An aspartate in a loop is the only acidic residue of a site otherwise rich in methionine, isoleucine and glycine. The site belongs to the target, a protein-tyrosine-phosphatase from unclassified Candidatus Omnitrophota, and the binder is an 84-residue minibinder. Every structure and outcome here is computed; none is measured.

Target sequence: MIKSILIVCTGNSCRSVMAEGLFGKILKSYGREDVKVISAGIGTMRGMMASPNTIEAMKKEGIDVSDHRAQLITEDMIKAADLVLGMELIHINTVLNMVPEAKDKTHLLVEYAYEGQEDKPKDFTVSDPIGKPKEVYESVLMTIKDAIERLVKKYANRNRR

Starting binder: QLEEWIKFLIKKSKNVPKVRKALKKIYKTFKKFEKNPSKKLRKKLKKELKKLEKKAKKKVKDQIFYHMIENLIKQIKEYMYLNQ

Modelled complex:
């Protein structure tokens, strides 16, 4: 039973913030507010805010992330999580270099969301939108949202009985 | 703020002199750019960021510190883009 999820990107200012907020909203709609979702970065300074384009994009989804403050990933966070989700292979590799024992619970978000499905994308990477126009942030948000919807729905189906 | 982040990484680079030197150069140029953005300062920052990246790949062994440097580079590039 998944009770805790750790979401990892580099800066903890965009992709993992989007995923954390979206997980919270979507899990609530499935009656799973009991699942704790946190996010961290592999290369951030503690206390950094979410990027302005992230705050704006998430606001359009009805999610306020303006109070987000970045946190640096720790071994304790990895060990405590039931599921660890990264955006790119570098996030996965960094997690596993820190805690090799996390291999079986550490996945790329998009790859894990599409597991067992025939319509898999060719590329499971959720690219960093920093330095790109707002439309790229919105595209990244929609990619993350689709993946999370698929993943939460899959878990709900497994628990039907 | 990016200024505080650059200062933080200068402190963390005590044992990596070539990275520390590159960060100090970026700090000086970034402060000037922040005060008075210009094409000339933007070009200088881009060159300094590229040198920092090369030095970090070669000299920084701590993966978290390396990722901090990579993220700083991305953040400064975004700042320059937004202040064209």
């Amino acid at each position: 039973m998944i009770k805790s999820i750790l979401i990892v990107c580099t800066g903890n200012s965009c992709r993992s913030v989007m995923a954390e907020g979206l997980f919270g909203k979507i899990l609530k709609s499935y009656g799973r507010e009991d699942v704790k979702v946190i996010s961290a970065g592999i290369g951030t300074m503690r206390g950094m805010m979410a990027s302005p384009n992230t705050i704006e994009a998430m606001k359009k989804e009805g999610i306020d992330v303006s109070d987000h403050r970045a946190q640096l990933i720790t071994e304790d966070m990895i060990k405590a999580a039931d599921l660890v989700l990264g955006m790119e292979l570098i996030h996965i590799n960094t997690v596993l270099n820190m805690v090799p024992e996390a291999k079986d619970k550490t996945h790329l978000l998009v790859e894990y969301a599409y597991e067992g499905q025939e319509d898999k994308p060719k590329d499971f990477t959720v690219s960093d939108p920093i330095g790109k126009p707002k439309e790229v942030y919105e595209s990244v948000l929609m990619t993350i949202k689709d993946a999370i919807e698929r993943l939460v729905k899959k878990y709900a189906n497994r628990n039907r009985r | 703020q990016l200024e505080e982040w650059i200062k933080f990484l200068i402190k963390k680079s005590k044992n990596v002199p070539k990275v520390r030197k590159a960060l100090k150069k970026i700090y000086k140029t970034f402060k000037k750019f922040e005060k008075n953005p210009s094409k000339k300062l933007r070009k200088k920052l881009k060159k300094e960021l590229k040198k920092l990246e090369k030095k970090a790949k070669k000299k920084v062994k701590d993966q978290i510190f390396y990722h901090m440097i990579e993220n700083l580079i991305k953040q400064i590039k975004e700042y320059m883009y937004l202040n064209q």

Initially, Trp5 and Phe8 in the binder's first helix rest on target Met45. Its fourth helix supplies most other contacts, including a salt bridge from Lys74 to that aspartate, target Asp128. Each design makes replacements in the template, the best binder so far.

## Design 1

What does tyrosine in place of His67 do in the fourth helix?

Result: The modelled interface is about as good, and the template stays. Either ring lies against target Ile42 and Ile90. The hydrogen bond to target Thr94 disappears, perhaps offset by one from binder Gln75 to target Ser13.

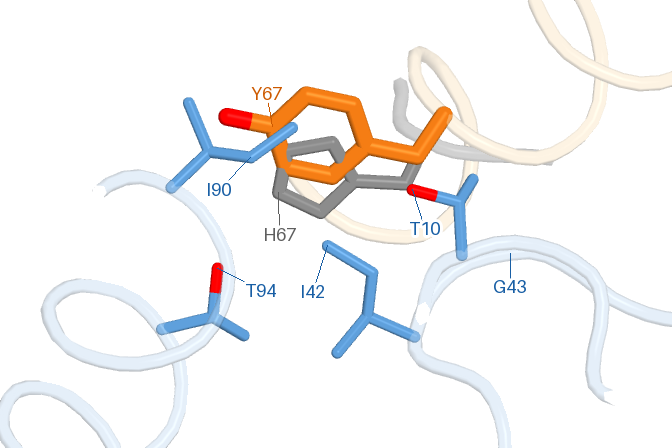
Tyrosine (orange) in place of His67 (gray), with target Ile42, Ile90 and Thr94 (blue). These views use one predicted model apiece and draw its polar contacts as dashes; the text follows the consensus of the predictions, so the two can differ.

## Design 2

What about arginine in place of Tyr81, late in that helix?

Result: This is a better predicted binder and becomes the template. Both side chains only graze the loop around target Gly131, and binder Glu78 loses contacts, so the contacts leave the gain unexplained.

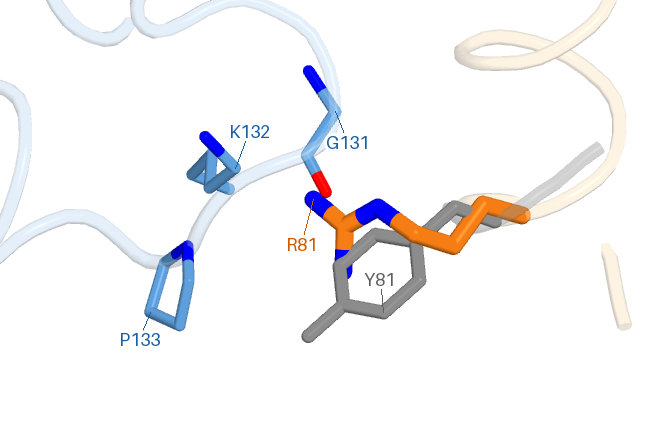
Arginine in place of Tyr81, with target Gly131, Lys132 and Pro133.

## Design 3

How do arginine in place of Ile64, leucine in place of Gln75 and tyrosine in place of Lys77 fare?

Result: The modelled interface deteriorates, so none is kept. Position 64 trades nonpolar contact with target Ile42 and Leu72 for a hydrogen bond to target Ile73's backbone. Position 75 shifts from target Ile130 to Met48, while 77 remains unengaged.

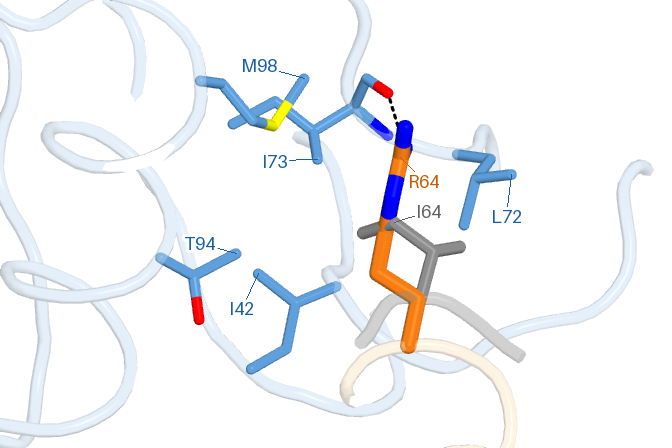
Arginine in place of Ile64, with target Ile42, Leu72 and Ile73.

## Design 4

What follows from phenylalanine in place of Trp5?

Result: The modelled interface improves, giving a new template. The smaller ring leaves target Thr44 but keeps Met45 and Met48, whose flexible side chains it may fit more comfortably. Binder Gln1 gains a hydrogen bond to target Met49's backbone.

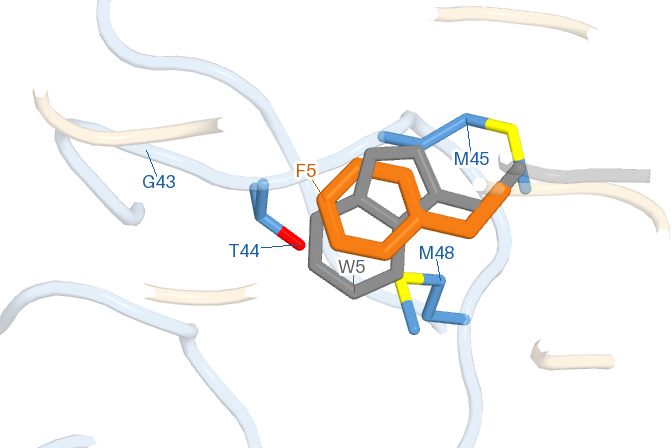
Phenylalanine in place of Trp5, with target Thr44, Met45 and Met48.

## Design 5

What happens with arginine in place of Gln1 and methionine in place of both Phe8 and Gln75?

Result: A poorer predicted binder emerges and is set aside. Position 1 loses its hydrogen bond, a possible cost, although the new methionines at 8 and 75 touch target Met45 and Met48 respectively.

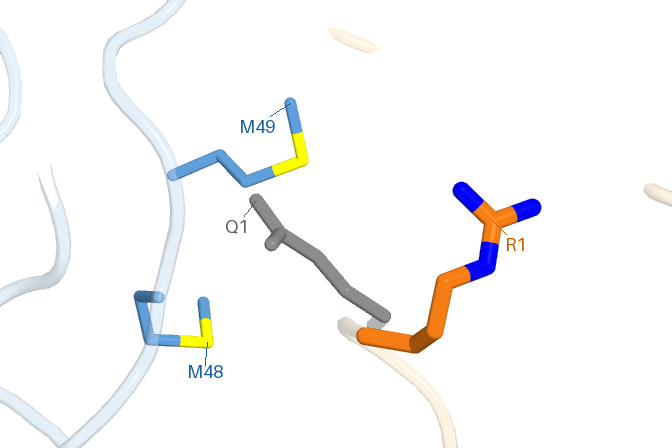
Arginine in place of Gln1, with target Met48 and Met49.

## Design 6

What about methionine in place of Phe5, arginine in place of Lys74 and tryptophan in place of Arg81?

Result: The modelled interface deteriorates sharply; the template stands. Binder Met5 scarcely reaches the target methionines, and binder Trp81 lacks the hydrogen bond to target Gly131's backbone that arginine makes in this template. Binder Arg74 keeps the salt bridge but approaches the like charge of target Arg15. Each could contribute.

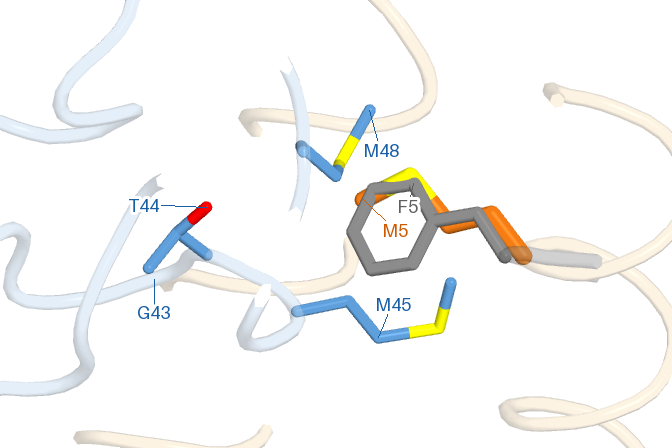
Methionine in place of Phe5, with target Met45 and Met48.

## Design 7

How do glutamine in place of Ile64, tyrosine in place of His67 and arginine in place of Gln75 combine?

Result: They make a better predicted binder, and all carry forward. The binder's long Arg75 hydrogen-bonds to target Met49's backbone, and binder Glu78 to target Ser51 and Tyr137. These bonds may outweigh lost contacts, including position 64's with target Ile42 and 67's with target Ile90 and Thr94. No single replacement can be credited.

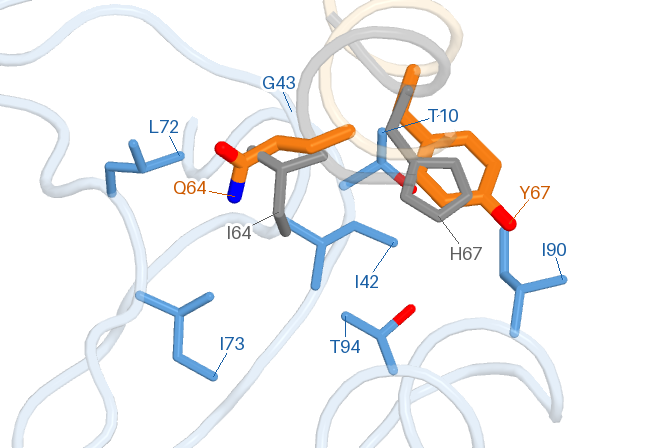
Tyrosine in place of His67 and glutamine in place of Ile64, with target Ile42 and Leu72.

## Design 8

What does glutamate in place of Gln1 do at the binder's tip?

Result: Predicted binding holds level, and the template stays. Glutamate touches target Met48 and hydrogen-bonds to target Met49's backbone, without evident benefit.

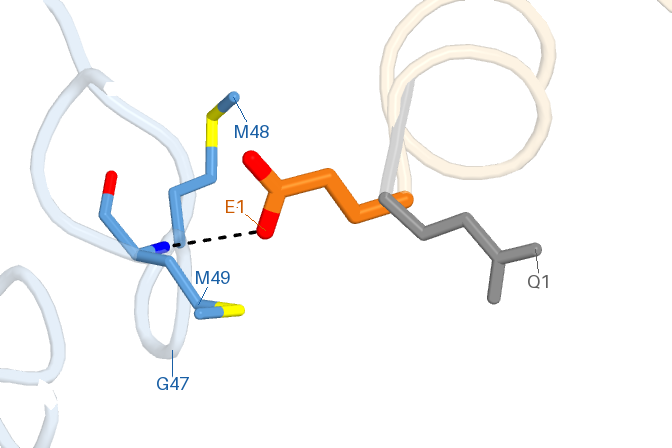
Glutamate in place of Gln1, with target Met48 and Met49.

## Design 9

What comes of tyrosine in place of Phe5 and phenylalanine in place of both Tyr67 and Leu82?

Result: The modelled interface is comparable, so none is adopted. The rings add contacts with target Thr44, Ile90 and Asn53 respectively, perhaps cancelled by lost hydrogen bonds to the target backbone at Gly43 and Gly131.

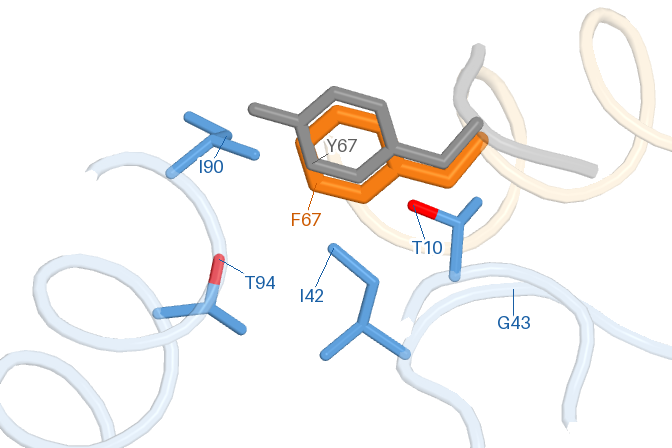
Phenylalanine in place of Tyr67, with target Ile42 and Ile90.

## Design 10

What about glutamate in place of Phe8, phenylalanine in place of Asn71 and leucine in place of Arg75?

Result: This is a poorer predicted binder and is dropped. Charged glutamate hardly meets target Met45. The nonpolar side chains at 71 and 75 reach target Met48 but cannot hydrogen-bond to the target backbone as their predecessors do.

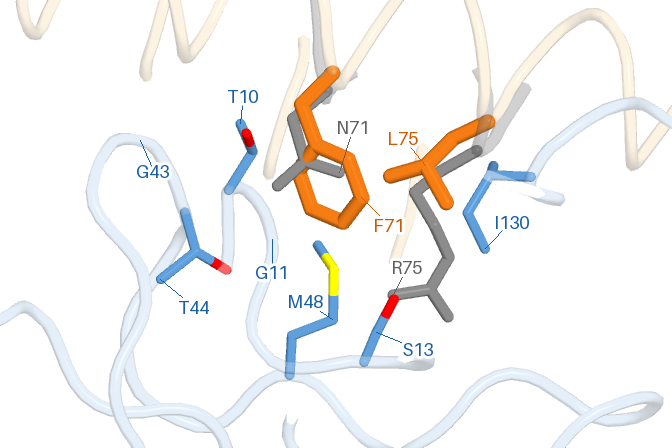
Phenylalanine in place of Asn71 and leucine in place of Arg75, with target Gly43 and Met48.

## Design 11

Does glutamine in place of Leu2 matter in the first helix?

Result: Predicted binding is much the same, and the template remains. Leucine only brushes target Met48 and glutamine finds no lasting partner, suggesting a peripheral position.

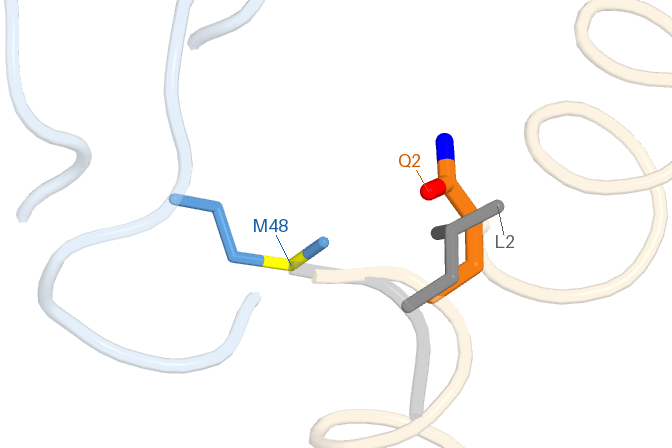
Glutamine in place of Leu2, with target Met48.

## Design 12

How do serine in place of Gln1, tryptophan in place of Phe8 and glutamate in place of Arg75 fare?

Result: The modelled interface deteriorates, and all are discarded. Positions 1 and 8 keep similar contacts. Position 75, its charge reversed, bonds to target Ser13 instead of Met49, and binder Glu78 lets go of target Ser51.

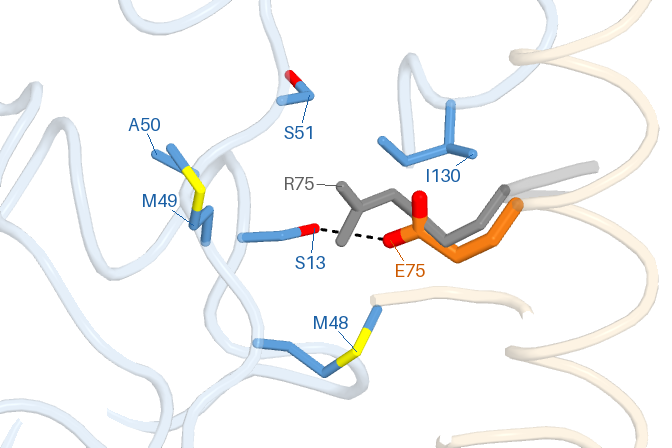
Glutamate in place of Arg75, with target Ser13, Met49 and Ser51.

## Design 13

What happens with leucine in place of Phe5, methionine in place of Arg75 and tyrosine in place of Arg81?

Result: The design is a far poorer predicted binder, so the template stands. Leucine still touches target Met45 and Met48, but hydrogen bonds to the target backbone at Gly43, Met49 and Gly131 vanish, plausibly explaining much of the decline.

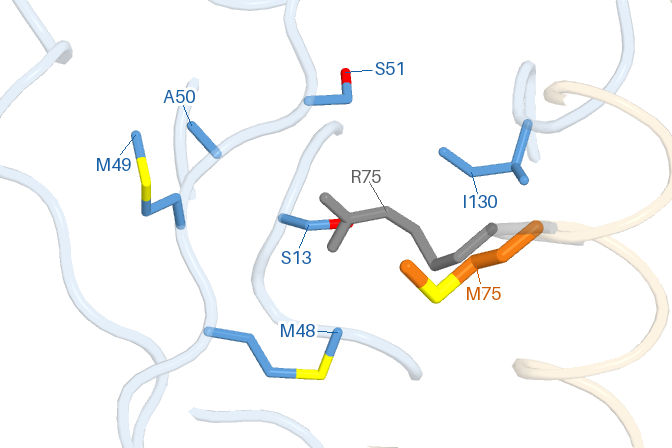
Methionine in place of Arg75, with target Met48 and Met49.

## Design 14

What does alanine in place of Phe5 do?

Result: The modelled interface deteriorates, and phenylalanine stays. Alanine's methyl group touches target Met45 but not Met48, apparently too small to cover this nonpolar patch.

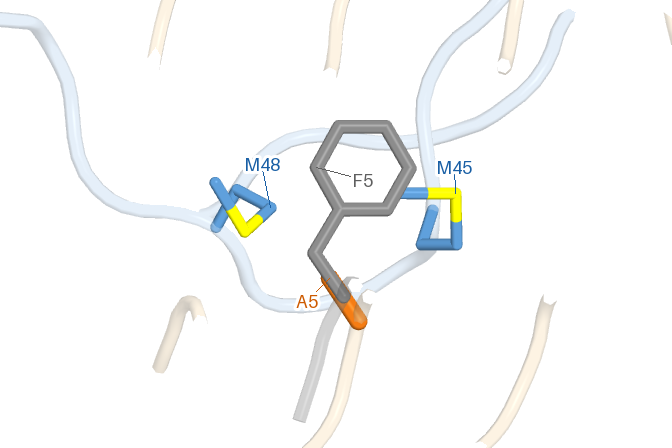
Alanine in place of Phe5, with target Met45 and Met48.

## Design 15

What follows from isoleucine in place of both Leu2 and Arg75, with tyrosine in place of Gln64?

Result: Together they give a poorer predicted binder and are not kept. Position 64 moves from target Leu72 to Thr94, 75 loses its hydrogen bond to target Met49, and 2 makes no steady contact.

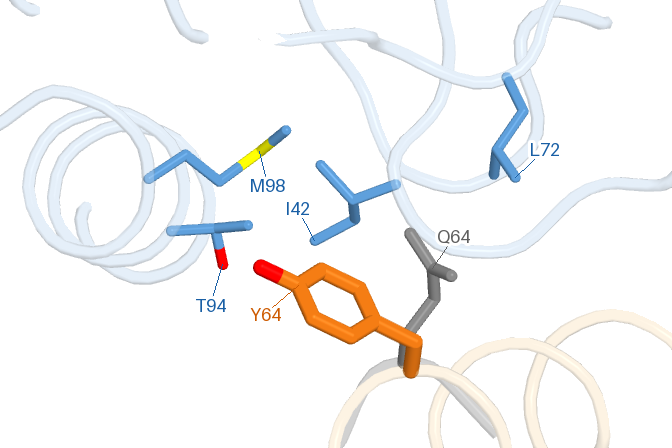
Tyrosine in place of Gln64, with target Leu72 and Thr94.

## Design 16

How does asparagine in place of Gln64 fare?

Result: The modelled interface deteriorates, so glutamine remains. Asparagine offers the same amide on a chain one carbon shorter, seemingly too short to rest on target Leu72.

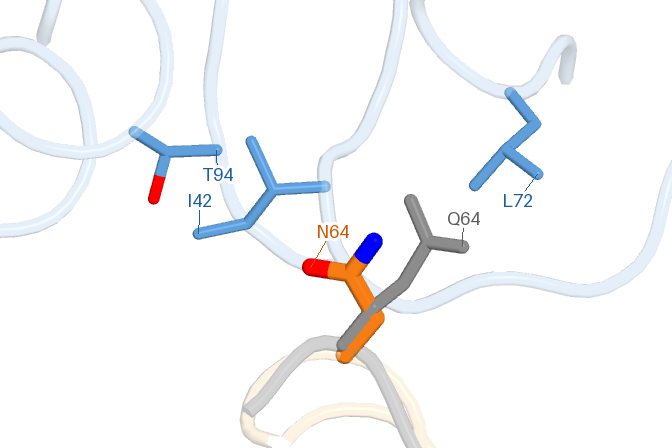
Asparagine in place of Gln64, with target Ile42, Leu72 and Thr94.

## Design 17

What about lysine in place of Asn15, histidine in place of Asn71 and aspartate in place of Glu78?

Result: The modelled interface improves, and this becomes the template. Position 71 exchanges its bond to target Gly43 for one to target Ser13 and lies against target Gly11. The shorter acid at 78 leaves target Ser51 for Gly131's backbone, keeping target Tyr137. Position 15, in a loop, has no steady target contact. The credit cannot be divided.

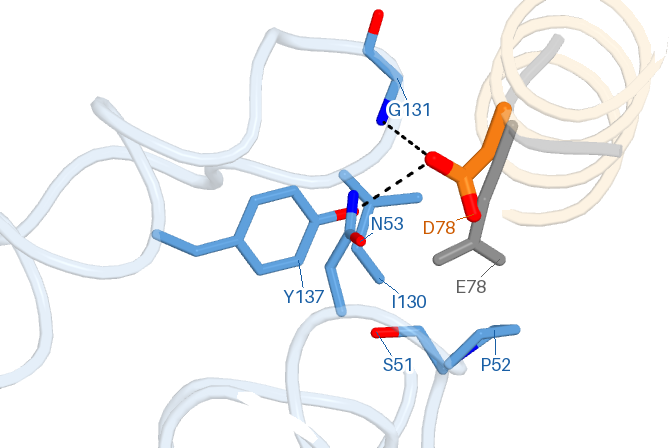
Aspartate in place of Glu78, with target Ser51, Gly131 and Tyr137.

## Design 18

What comes of threonine in place of Tyr67?

Result: This is a far poorer predicted binder, and tyrosine stays. Threonine reaches target Ile42 and Gly43 but not Ile90, and binder His71 loses its bond to target Ser13. A ring may help seat this stretch of helix.

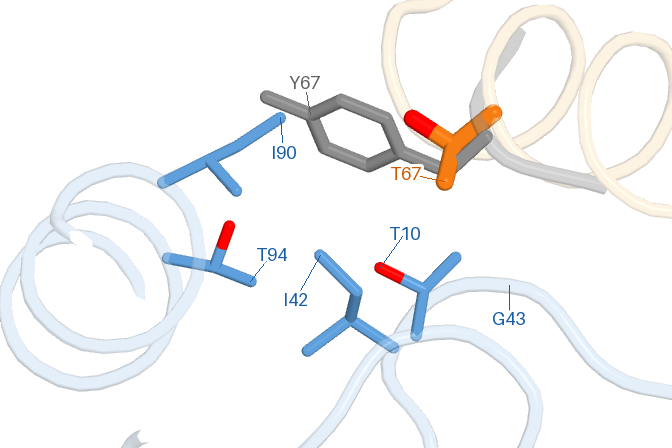
Threonine in place of Tyr67, with target Ile42, Gly43 and Ile90.

## What the predictions favor

Design 17 is the best overall, a far better predicted binder than the start, with a confidently modelled interface.

Final binder: QLEEFIKFLIKKSKKVPKVRKALKKIYKTFKKFEKNPSKKLRKKLKKELKKLEKKAKKKVKDQQFYYMIEHLIKRIKDYMRLNQ

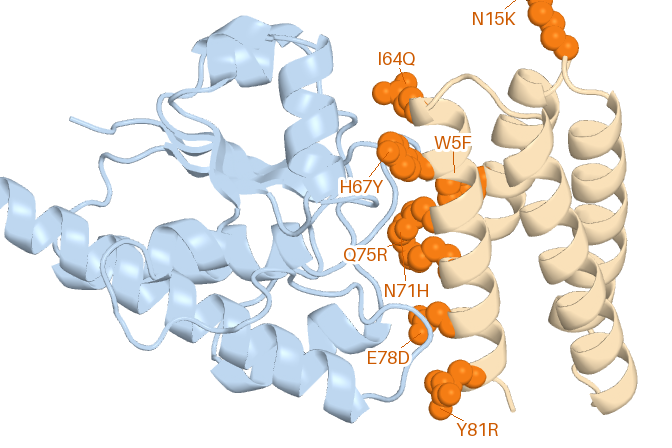
The final complex, target pale blue and binder pale orange, with side chains that differ from the start as orange spheres.

The predictions favor rings on the target's nonpolar patches: phenylalanine at binder position 5 against target Met45 and Met48, and an aromatic residue at 67 against target Ile42 and Ile90. Binder Phe8, Gln64 and Met68 add packing, and binder Lys74 pairs with target Asp128.

Along the target's loops, they favor hydrogen-bonding side chains: binder His71 and Arg75 toward target Ser13, with that arginine also reaching target Met49's backbone, and binder Asp78 and Arg81 toward target Gly131. Of these four, only position 81 is tested alone.

They disfavor small side chains at 5 and 67, asparagine at 64 and, judging from combined replacements only, nonpolar or acidic residues at 75.